Client: The target is the TIGR02450 family Trp-rich protein, and the binder is a nanobody, each chain numbered sequentially.
Target sequence: MANNINSKKLLLSKWTAVYPTNKEKHHMVIQVIYIDKDHLIPDKIVMEALINHRQWQMDWQELKNTDNWLPGWR
Starting nanobody: QVQLQESGGGLVQPGGSLRLSCAASGSIFIILAMGWYRQAPGKQREQVATIINGRYIKYADSVKGRFTISRDNAKNTVYLQMNSLKPEDTAVYYCNAEVVTPGGDFVDSWGQGTQVTVSS

Computed backbone of the complex, before any changes:
């Protein structure tokens, strides 16, 4: 099963980790990195964990995996 | 066990200004976001302005340039400065806070609402 993601609403989208580590449960996409100059095709995102402000880059499509990510804060 | 107290609504003429306040209290470990939504009669509740993590701000397109949201972190209080008010801004304005409690629970809390009326 996969999360249905509108890539145009990816920036500032809210996410909950299903299996949080280091108390990092609630997250937000703070940047979208695109393949192309016109910013039409997303590639990577910068995620921020809200509890500690830790940021990292990941493939945006990893958010589709419902084993790891729930849309919204819960 | 998270309480939101709104104030500052009222009646104002077009072009006027109001300042809304909302203070959060209760079982709060971290506030993930605070902000304002509004609902006019016969319409769905819509997002107006939100501060996320005390850093990231979102505005509805219809209020950009006229409304300013700010937060006093020491008081867990959010403010909405509403300038250049239009009749279309008439609505009940609701404060919202998305909170993690000390027990680790997520709480999506709402105020009772304050009426804003913009009329001649």
């Amino acid at each position: 099963m996969a999360n249905n993601i509108n890539s145009k609403k990816l920036l500032l989208s809210k996410w909950t980790a299903v299996y949080p580590t280091n108390k990092e449960k609630h997250h937000m996409v703070i940047q979208v990195i695109y393949i192309d100059k016109d910013h039409l095709i997303p590639d990577k995102i910068v995620m921020e964990a809200l509890i500690n402000h830790r940021q990292w880059q990941m493939d945006w499509q990893e958010l589709k995996n419902t084993d790891n990510w729930l849309p919204g804060w819960r | 066990q998270v309480q939101l107290q709104e104030s500052g609504g009222g009646l104002v003429q077009p072009g006027g200004s109001l300042r809304l306040s909302c203070a959060a209290s209760g079982s709060i470990f971290i506030i993930l976001a605070m902000g304002w939504y509004r609902q006019a009669p016969g319409k769905q509740r819509e997002q107006v302005a939100t501060i996320i993590n005390g850093r990231y701000i979102k505005y509805a397109d219809s209020v950009k340039g006229r409304f300013t949201i700010s937060r006093d972190n020491a008081k867990n209080t959010v403010y909405l400065q509403m300038n250049s008010l239009k009749p279309e801004d008439t609505a009940v304005y609701y404060c919202n806070a998305e909170v993690v409690t000390p027990g680790g629970d997520f709480v999506d809390s709402w105020g009772q609402g304050t009426q804003v009326t913009v009329s001649s």
Every structure and every change in binding discussed here is computed by a model, not measured at the bench.

Client: Should I prioritize Ile52Trp/Arg55Leu/Phe106Tyr when choosing which binders to make? The first two sit in CDR2, the third in CDR3.

Consultant: No, deprioritize it; predicted binding falls sharply, and the starting sequence remains the working design. There, Ile52 lies against the target's Met28 and Trp73, Arg55 forms a salt bridge with its Glu48, and Phe106 rests on its Trp73 and Arg74. In the variant, none of the three has a reliable placement. Trp is much larger than Ile and may not fit at 52, but three joint substitutions leave the blame unassigned.

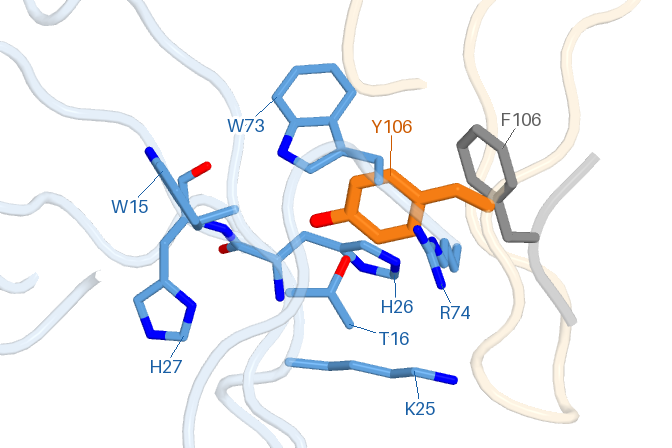
Phe106Tyr laid onto the earlier pose, near target Trp73 and Arg74; the old side chain is gray, the new one orange and the target's residues blue. In every panel, a dashed line is a polar contact in that particular model; some don't hold up in repeat predictions, and the text doesn't count them.

Client: Relative to the working design, would Arg55Val/Lys58Glu, both in CDR2, be expected to raise or lower predicted binding?

Consultant: Neither; it would likely leave predicted binding about unchanged, so the working design stays. Arg55 gives up its salt bridge with the target's Glu48, and Val55 finds no lasting partner. Lys58 lies along the target's Leu12, and Glu58 still does. The salt bridge probably adds little, since an uncharged residue replaces it at no clear cost.

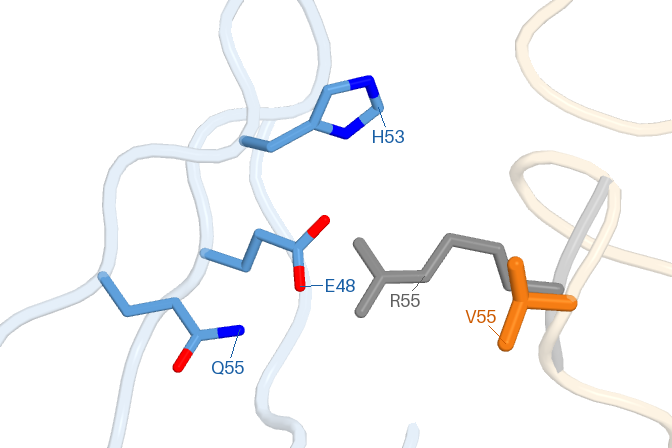
Arg55Val, with target residues Glu48, His53 and Gln55.

Client: Assuming the Ile52Pro/Tyr56Lys/Glu98Gln variant were built, would it be expected to beat the working design? That is two changes in CDR2 and one in CDR3.

Consultant: Probably not; it is predicted to fall far short, and the working design is kept. Tyr56 touches the target's Leu12, Met28, Ile30 and Glu48, and also hydrogen-bonds to Glu48. Glu98 pairs with the target's Lys14 and leans on its Trp73, beside Ile52's contacts with Met28 and Trp73. All three replacements lose a dependable pose. Gln98 has no charge to offer Lys14, which may contribute, though the substitutions can't be separated.

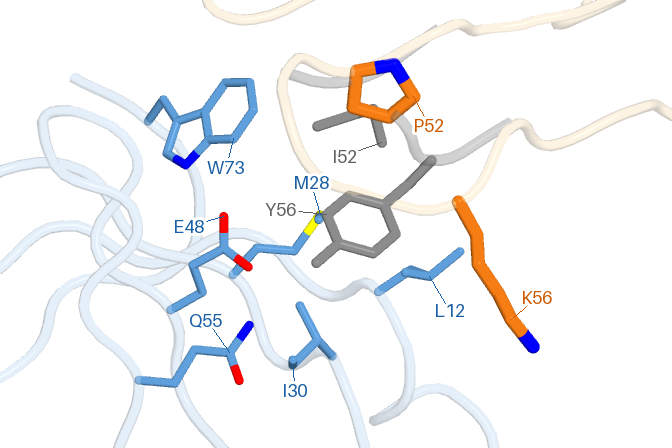
Tyr56Lys and Ile52Pro laid onto the earlier pose, near target Leu12, Met28, Ile30, Glu48 and Trp73.

Client: Is the Leu32Thr/Tyr56Phe/Phe106Ile variant predicted to be worse at binding the target than the working design? It touches all three CDRs.

Consultant: Yes, it is much worse by prediction, so nothing carries forward. Leu32, in CDR1, sits against the target's His26, Leu50 and Trp73. Thr32 is smaller and more polar, Phe56 lacks the hydroxyl of Tyr, and Ile106 lacks an aromatic ring. Any of these losses could matter at this largely greasy surface; the model places none of the new side chains with confidence, so it can't say which does.

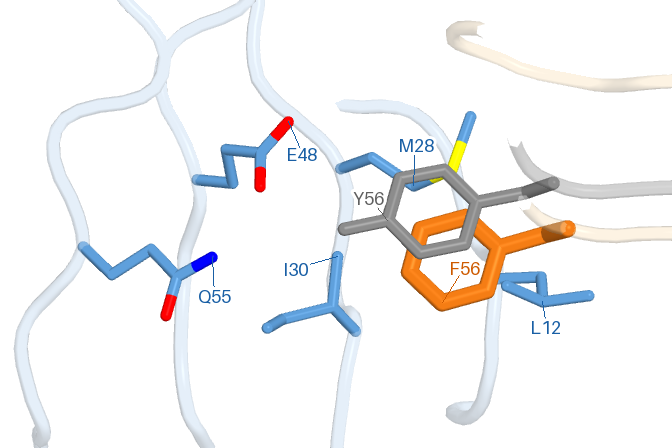
Tyr56Phe, with target residues Leu12, Met28, Ile30 and Glu48.

Client: Should I prioritize Arg55Phe/Gly104Asp? Position 104 is in CDR3, near the target's Lys25.

Consultant: No particular reason; predicted binding is about the same, and the working design stands. Phe55 loses the salt bridge with the target's Glu48 and makes no stable contact of its own, while Asn53 gains contact with the target's His53. Asp104 brings a negative charge near Lys25 but, like Gly104, only grazes it. As with Val55, losing Arg55's charge appears tolerable.

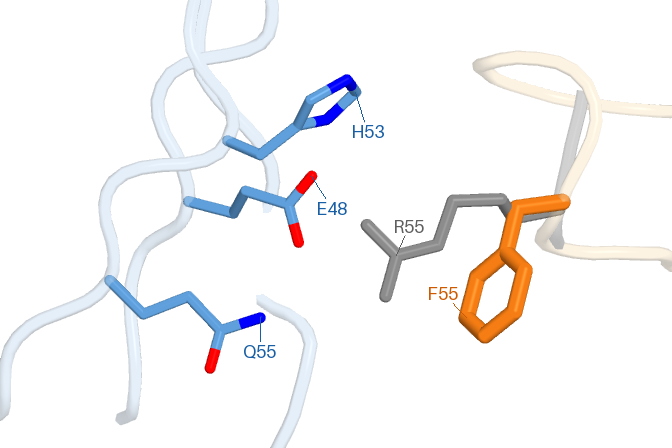
Arg55Phe, with target residues Glu48, His53 and Gln55.

Client: Relative to the working design, would Ile30Asp/Tyr56Phe be expected to raise or lower predicted binding? Ile30 is in CDR1.

Consultant: Lower it, most likely, and by a lot; the working design is unchanged. Ile30 lightly touches the target's Leu50 and Ile51, and a charged Asp is a poor match for those greasy side chains. Phe56 again accompanies a steep predicted loss, but again not alone. Neither new residue has a trustworthy position, so the split between them stays open.

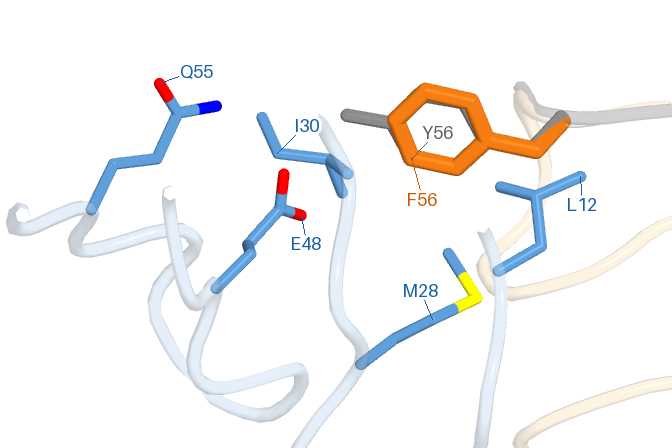
Tyr56Phe laid onto the earlier pose, with target residues Leu12, Met28, Ile30 and Glu48.

Client: Assuming Ile30Met/Leu32Pro were built, would it be expected to beat the working design? Both positions are in CDR1.

Consultant: Probably not; it is expected to fall far short, and the working design holds. Met30 keeps a greasy character near the target's Leu50 and Ile51. Pro32 replaces the Leu that meets His26, Leu50 and Trp73, and proline's rigid ring may disturb the loop. That makes Pro32 the likelier culprit, but the model is unsure of both placements.

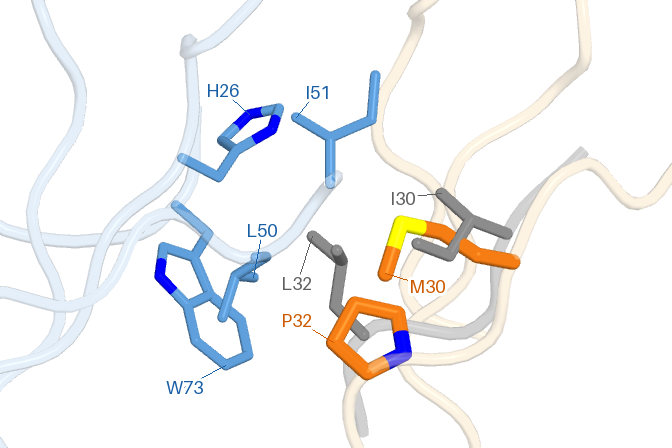
Leu32Pro and Ile30Met, near target His26, Leu50, Ile51 and Trp73.

Client: Is the Asn53Asp/Arg55Phe/Lys58Phe variant, all in CDR2, predicted to be worse at binding than the working design?

Consultant: Yes, it is predicted to be much worse, and it is set aside. Asn53 hydrogen-bonds to the target's Glu48 and His53 and rests on its Leu50. Asp53 would put a negative charge close to Glu48, so repulsion is a plausible reason. Phe55 costs little when paired with Asp104, but Phe58, replacing the Lys beside Leu12, is not tested separately. No reliable contacts remain at these three positions.

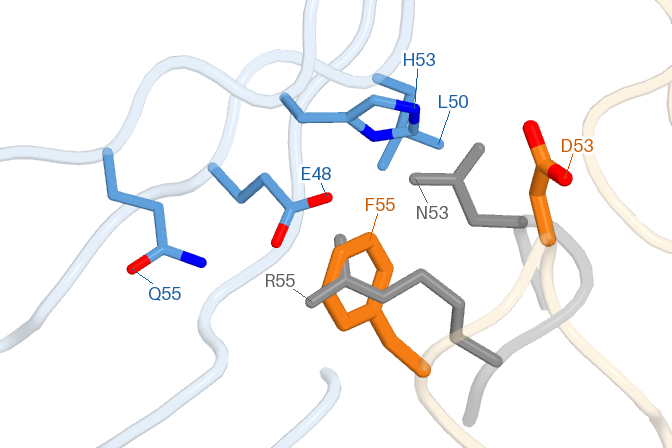
Asn53Asp and Arg55Phe laid onto the earlier pose, near target Glu48, Leu50 and His53.

Client: Should I prioritize Lys58Val/Val100His? One is in CDR2, the other in CDR3.

Consultant: No, deprioritize it; predicted binding falls, though less drastically than in the collapses above. The working design remains. Val58 is shorter than Lys and only brushes the target's Leu12. His100 merely skims the target's His26, just as Val100 does. The contacts show a small loss at 58 but don't settle which substitution is responsible.

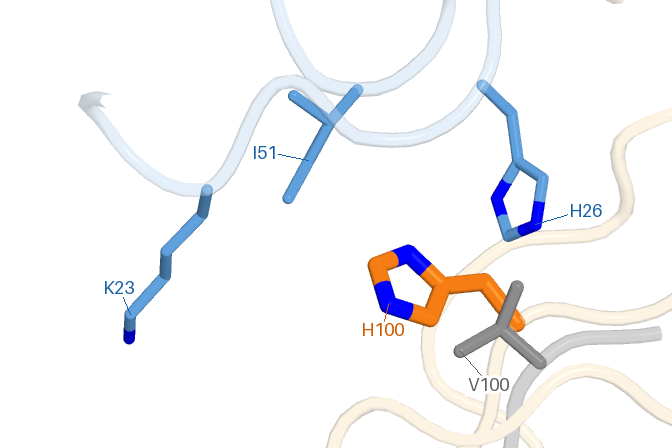
Val100His, with target residues Lys23, His26 and Ile51.

Client: Relative to the working design, would Lys58Val/Phe106Tyr be expected to raise or lower predicted binding?

Consultant: Raise it, most likely; this becomes the new working design, carrying Val58 and Tyr106. Val58 again has only a faint touch on the target's Leu12. Tyr106 keeps Phe106's contacts with Trp73 and Arg74, retaining the aromatic ring and adding a hydroxyl. That polar group may help, but no new contact accounts for the predicted gain, and the pair is not tested apart.

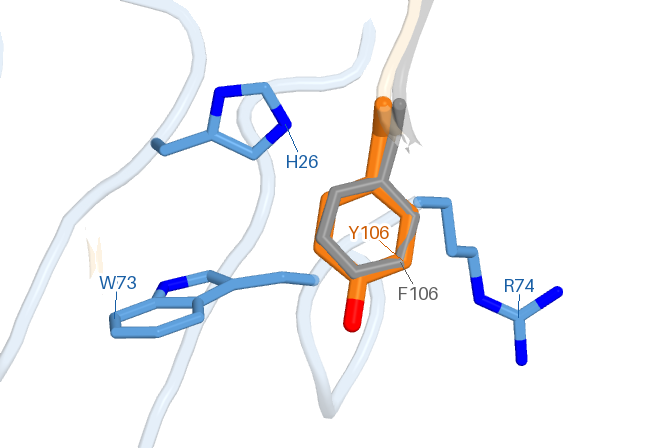
Phe106Tyr, with target residues His26, Trp73 and Arg74.

Client: Assuming Ile52Asn/Tyr56Asn/Tyr106Leu were built, would it be expected to beat the new working design?

Consultant: Probably not; it is predicted to fall far short, so Val58 and Tyr106 stay in an otherwise unchanged working design. Ile52 covers the target's Met28 and Trp73, Tyr56 reaches Met28, Ile30 and Glu48, and Tyr106 covers Trp73 and Arg74. The variant removes two aromatic rings and puts small polar Asn where Ile was. That loss of greasy surface probably hurts, but with all three poses uncertain, the shares are unknown.

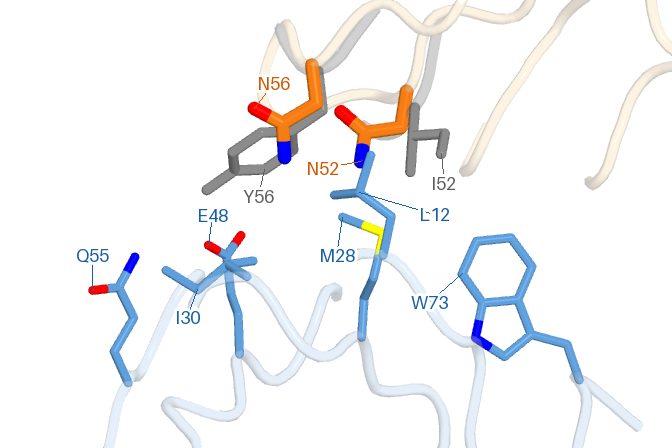
Tyr56Asn and Ile52Asn laid onto the earlier pose, near target Met28, Ile30, Glu48 and Trp73.

Client: Is the Arg55Lys/Val100Tyr variant predicted to be worse at binding than the working design?

Consultant: Yes, it is much worse by prediction, and the working design is retained. Lys55 keeps the positive charge but scarcely meets the target's Glu48. Tyr100 actually gains contacts: a hydrogen bond to His26, and packing against His26 and Ile51. Tyr106 also moves onto His26, while Leu32 loses it. The bulky Tyr100 may be displacing Leu32; extra contacts evidently don't guarantee better predicted binding.

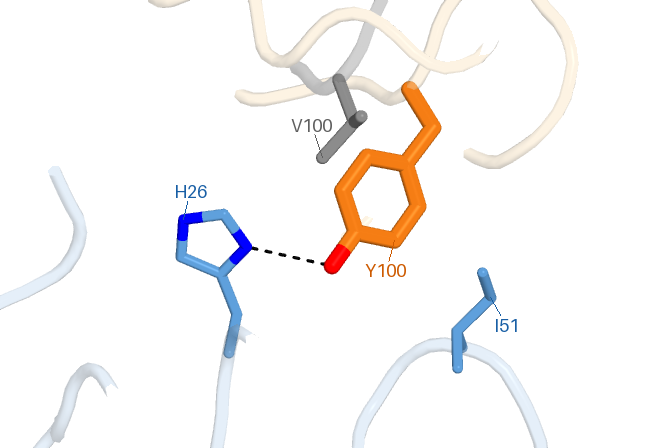
Val100Tyr, with target residues His26 and Ile51.

Client: Should I prioritize Ile52Met/Arg55Gln/Val100Tyr?

Consultant: No, deprioritize it; predicted binding falls sharply, and the working design is untouched. Tyr100 makes the same new contacts with the target's His26 and Ile51, and Leu32 again loses His26. Met52 keeps Met28 but trades Trp73 for Leu12, Gln55 finds no steady partner, and Tyr56 loses Glu48 altogether. Tyr100's bulk is a shared suspect in both variants that carry it, though neither isolates it.

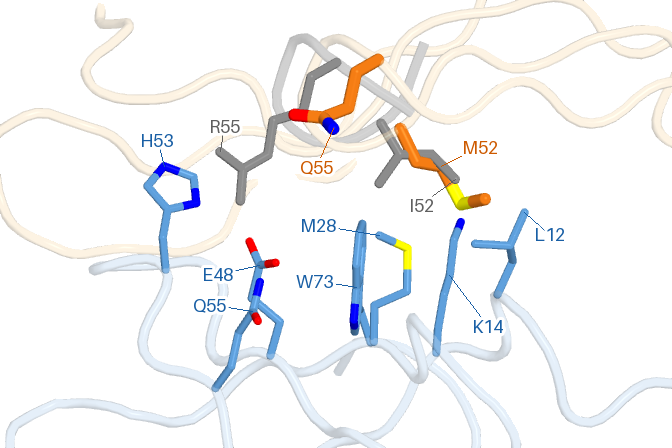
Ile52Met and Arg55Gln, near target Leu12, Met28, Glu48 and Trp73.

Client: Relative to the working design, would Tyr56His/Glu98Gln/Tyr106Asn be expected to raise or lower predicted binding?

Consultant: Lower it, most likely, and by a wide margin; the working design stays put. Tyr56 holds the target's Met28, Ile30 and Glu48, Glu98 pairs with Lys14, and Tyr106 covers Trp73 and Arg74. Gln98 drops the negative charge that suits Lys14, a likely but unproven contributor. The model can't confidently position any of the three replacements.

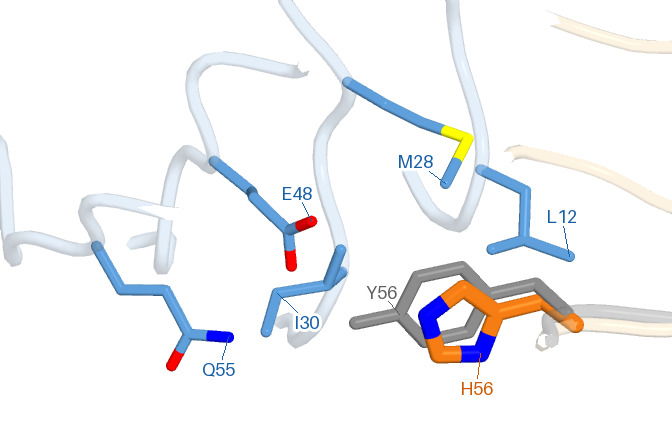
Tyr56His laid onto the earlier pose, with target residues Met28, Ile30 and Glu48.

Client: Assuming Glu98Asp/Tyr106Trp were built, would it be expected to beat the working design? Charge and aromaticity are both preserved.

Consultant: Probably not; it is expected to fall far short, and the working design continues. Asp98 has the right charge for the target's Lys14 but a shorter side chain than Glu. Trp106 is aromatic but larger than Tyr beside Trp73 and Arg74. Size may therefore matter as well as chemical type, although neither pose is dependable and the two effects are mixed.

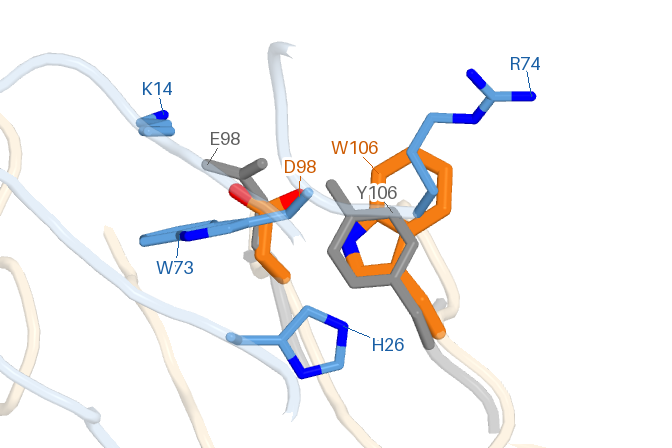
Tyr106Trp and Glu98Asp, near target Lys14, Trp73 and Arg74.

Client: Is the Val100Pro/Tyr106His variant, both in CDR3, predicted to be worse at binding than the working design?

Consultant: Yes, it is predicted to be much worse, so neither change is adopted. Val100 only skirts the target's His26, whereas Tyr106 sits firmly on Trp73 and Arg74. His106 has a smaller ring than Tyr and may cover less of that surface. Pro100 could equally disturb the loop, and without confident placements the contacts can't decide between them.

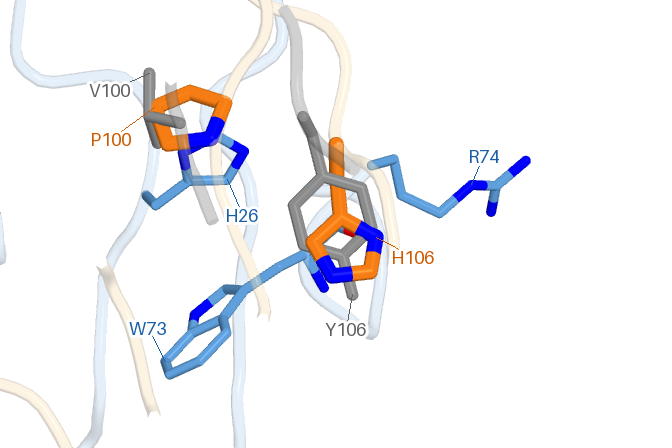
Tyr106His and Val100Pro, near target His26, Trp73 and Arg74.

Client: Should I prioritize Phe29Tyr/Ile30Phe, neighbors in CDR1?

Consultant: Yes, prioritize it; predicted binding rises, and Tyr29 and Phe30 join Val58 and Tyr106 in the working design. Tyr29 keeps Phe29's contact with the target's Ile51. Ile30 rests on Ile51 alone, while Phe30 covers both Leu50 and Ile51, and Asn53 gains a hydrogen bond to Leu50's backbone. The larger greasy surface of Phe30 probably helps, but the pair shares the credit.

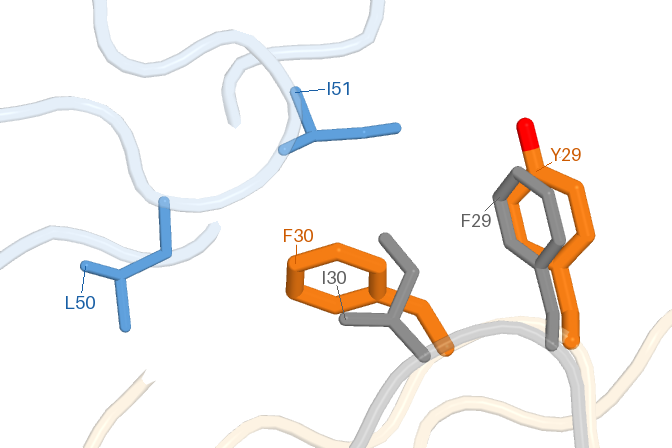
Ile30Phe and Phe29Tyr, with target residues Leu50 and Ile51.

Client: Relative to this working design, would Asn53Ser/Arg55Asn/Pro102Asp be expected to raise or lower predicted binding?

Consultant: Raise it, most likely; the variant becomes the working design. Ser53 keeps the hydrogen bond to the target's Leu50 backbone but gives up Asn53's contacts with Glu48 and His53. Asn55 loses Arg55's salt bridge with Glu48 and its contacts with His53. Position 102 has no steady contact before or after, and Ile52 loses Trp73. With fewer contacts overall, the interface doesn't explain the predicted gain.

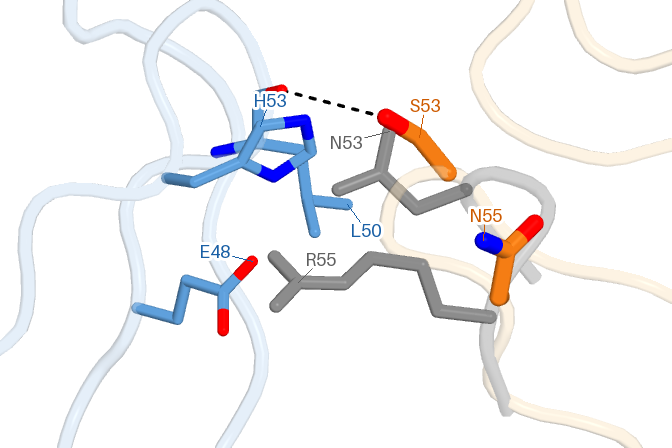
Asn53Ser and Arg55Asn, near target Glu48, Leu50 and His53.

Client: Which design is best overall, and what does it contain?

Consultant: This latest one, predicted to bind far better than the starting nanobody. It combines Phe29Tyr, Ile30Phe, Asn53Ser, Arg55Asn, Lys58Val, Pro102Asp and Phe106Tyr.
Best design: QVQLQESGGGLVQPGGSLRLSCAASGSIYFILAMGWYRQAPGKQREQVATIISGNYIVYADSVKGRFTISRDNAKNTVYLQMNSLKPEDTAVYYCNAEVVTDGGDYVDSWGQGTQVTVSS

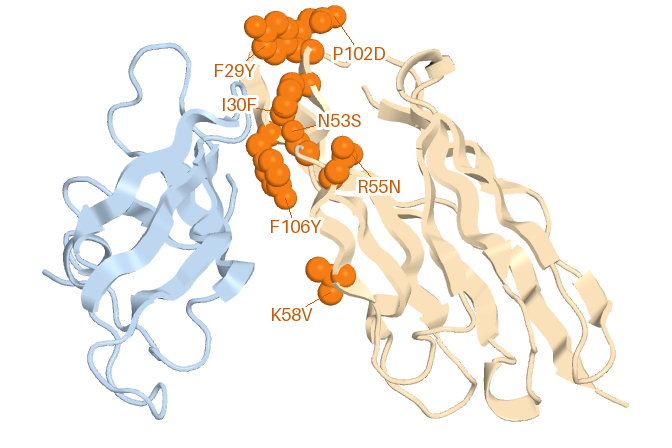
The whole final complex, target pale blue and nanobody pale orange, with the side chains that differ from the start as orange spheres.

Client: What does this target want from a binder?

Consultant: The predictions favor a greasy, partly aromatic surface with a few well-placed polar contacts. In CDR1, Leu32 meets the target's His26, Leu50 and Trp73, and both replacements tried, Thr and Pro, come with large predicted losses. Position 30 suits a large greasy residue such as Phe over Leu50 and Ile51; Asp there looks unwise. Tyr29 is acceptable, and in the final model it hydrogen-bonds to the target's Lys23.

In CDR2, keep Ile52 and Tyr56. Every replacement tried at either accompanies a steep predicted loss, though always alongside other changes. Position 53 favors a small polar residue that can reach Leu50's backbone, such as Ser, while Asp near Glu48 is a risk. Position 55 is more forgiving: its salt bridge with Glu48 seems dispensable. Val58 is compatible with predicted improvement, but its own effect is unresolved.

In CDR3, keep Glu98 for Lys14 and Trp73; neither Gln nor Asp appears in a variant predicted to improve. Tyr is the favored choice at 106, against Trp73 and Arg74, while Ile, Leu, Asn, Trp and His all appear in variants whose predicted binding falls sharply. Leave Val100 alone, since Tyr there adds contacts yet accompanies large predicted losses. Because most substitutions are tested in groups, treat these as predicted preferences, not proven rules.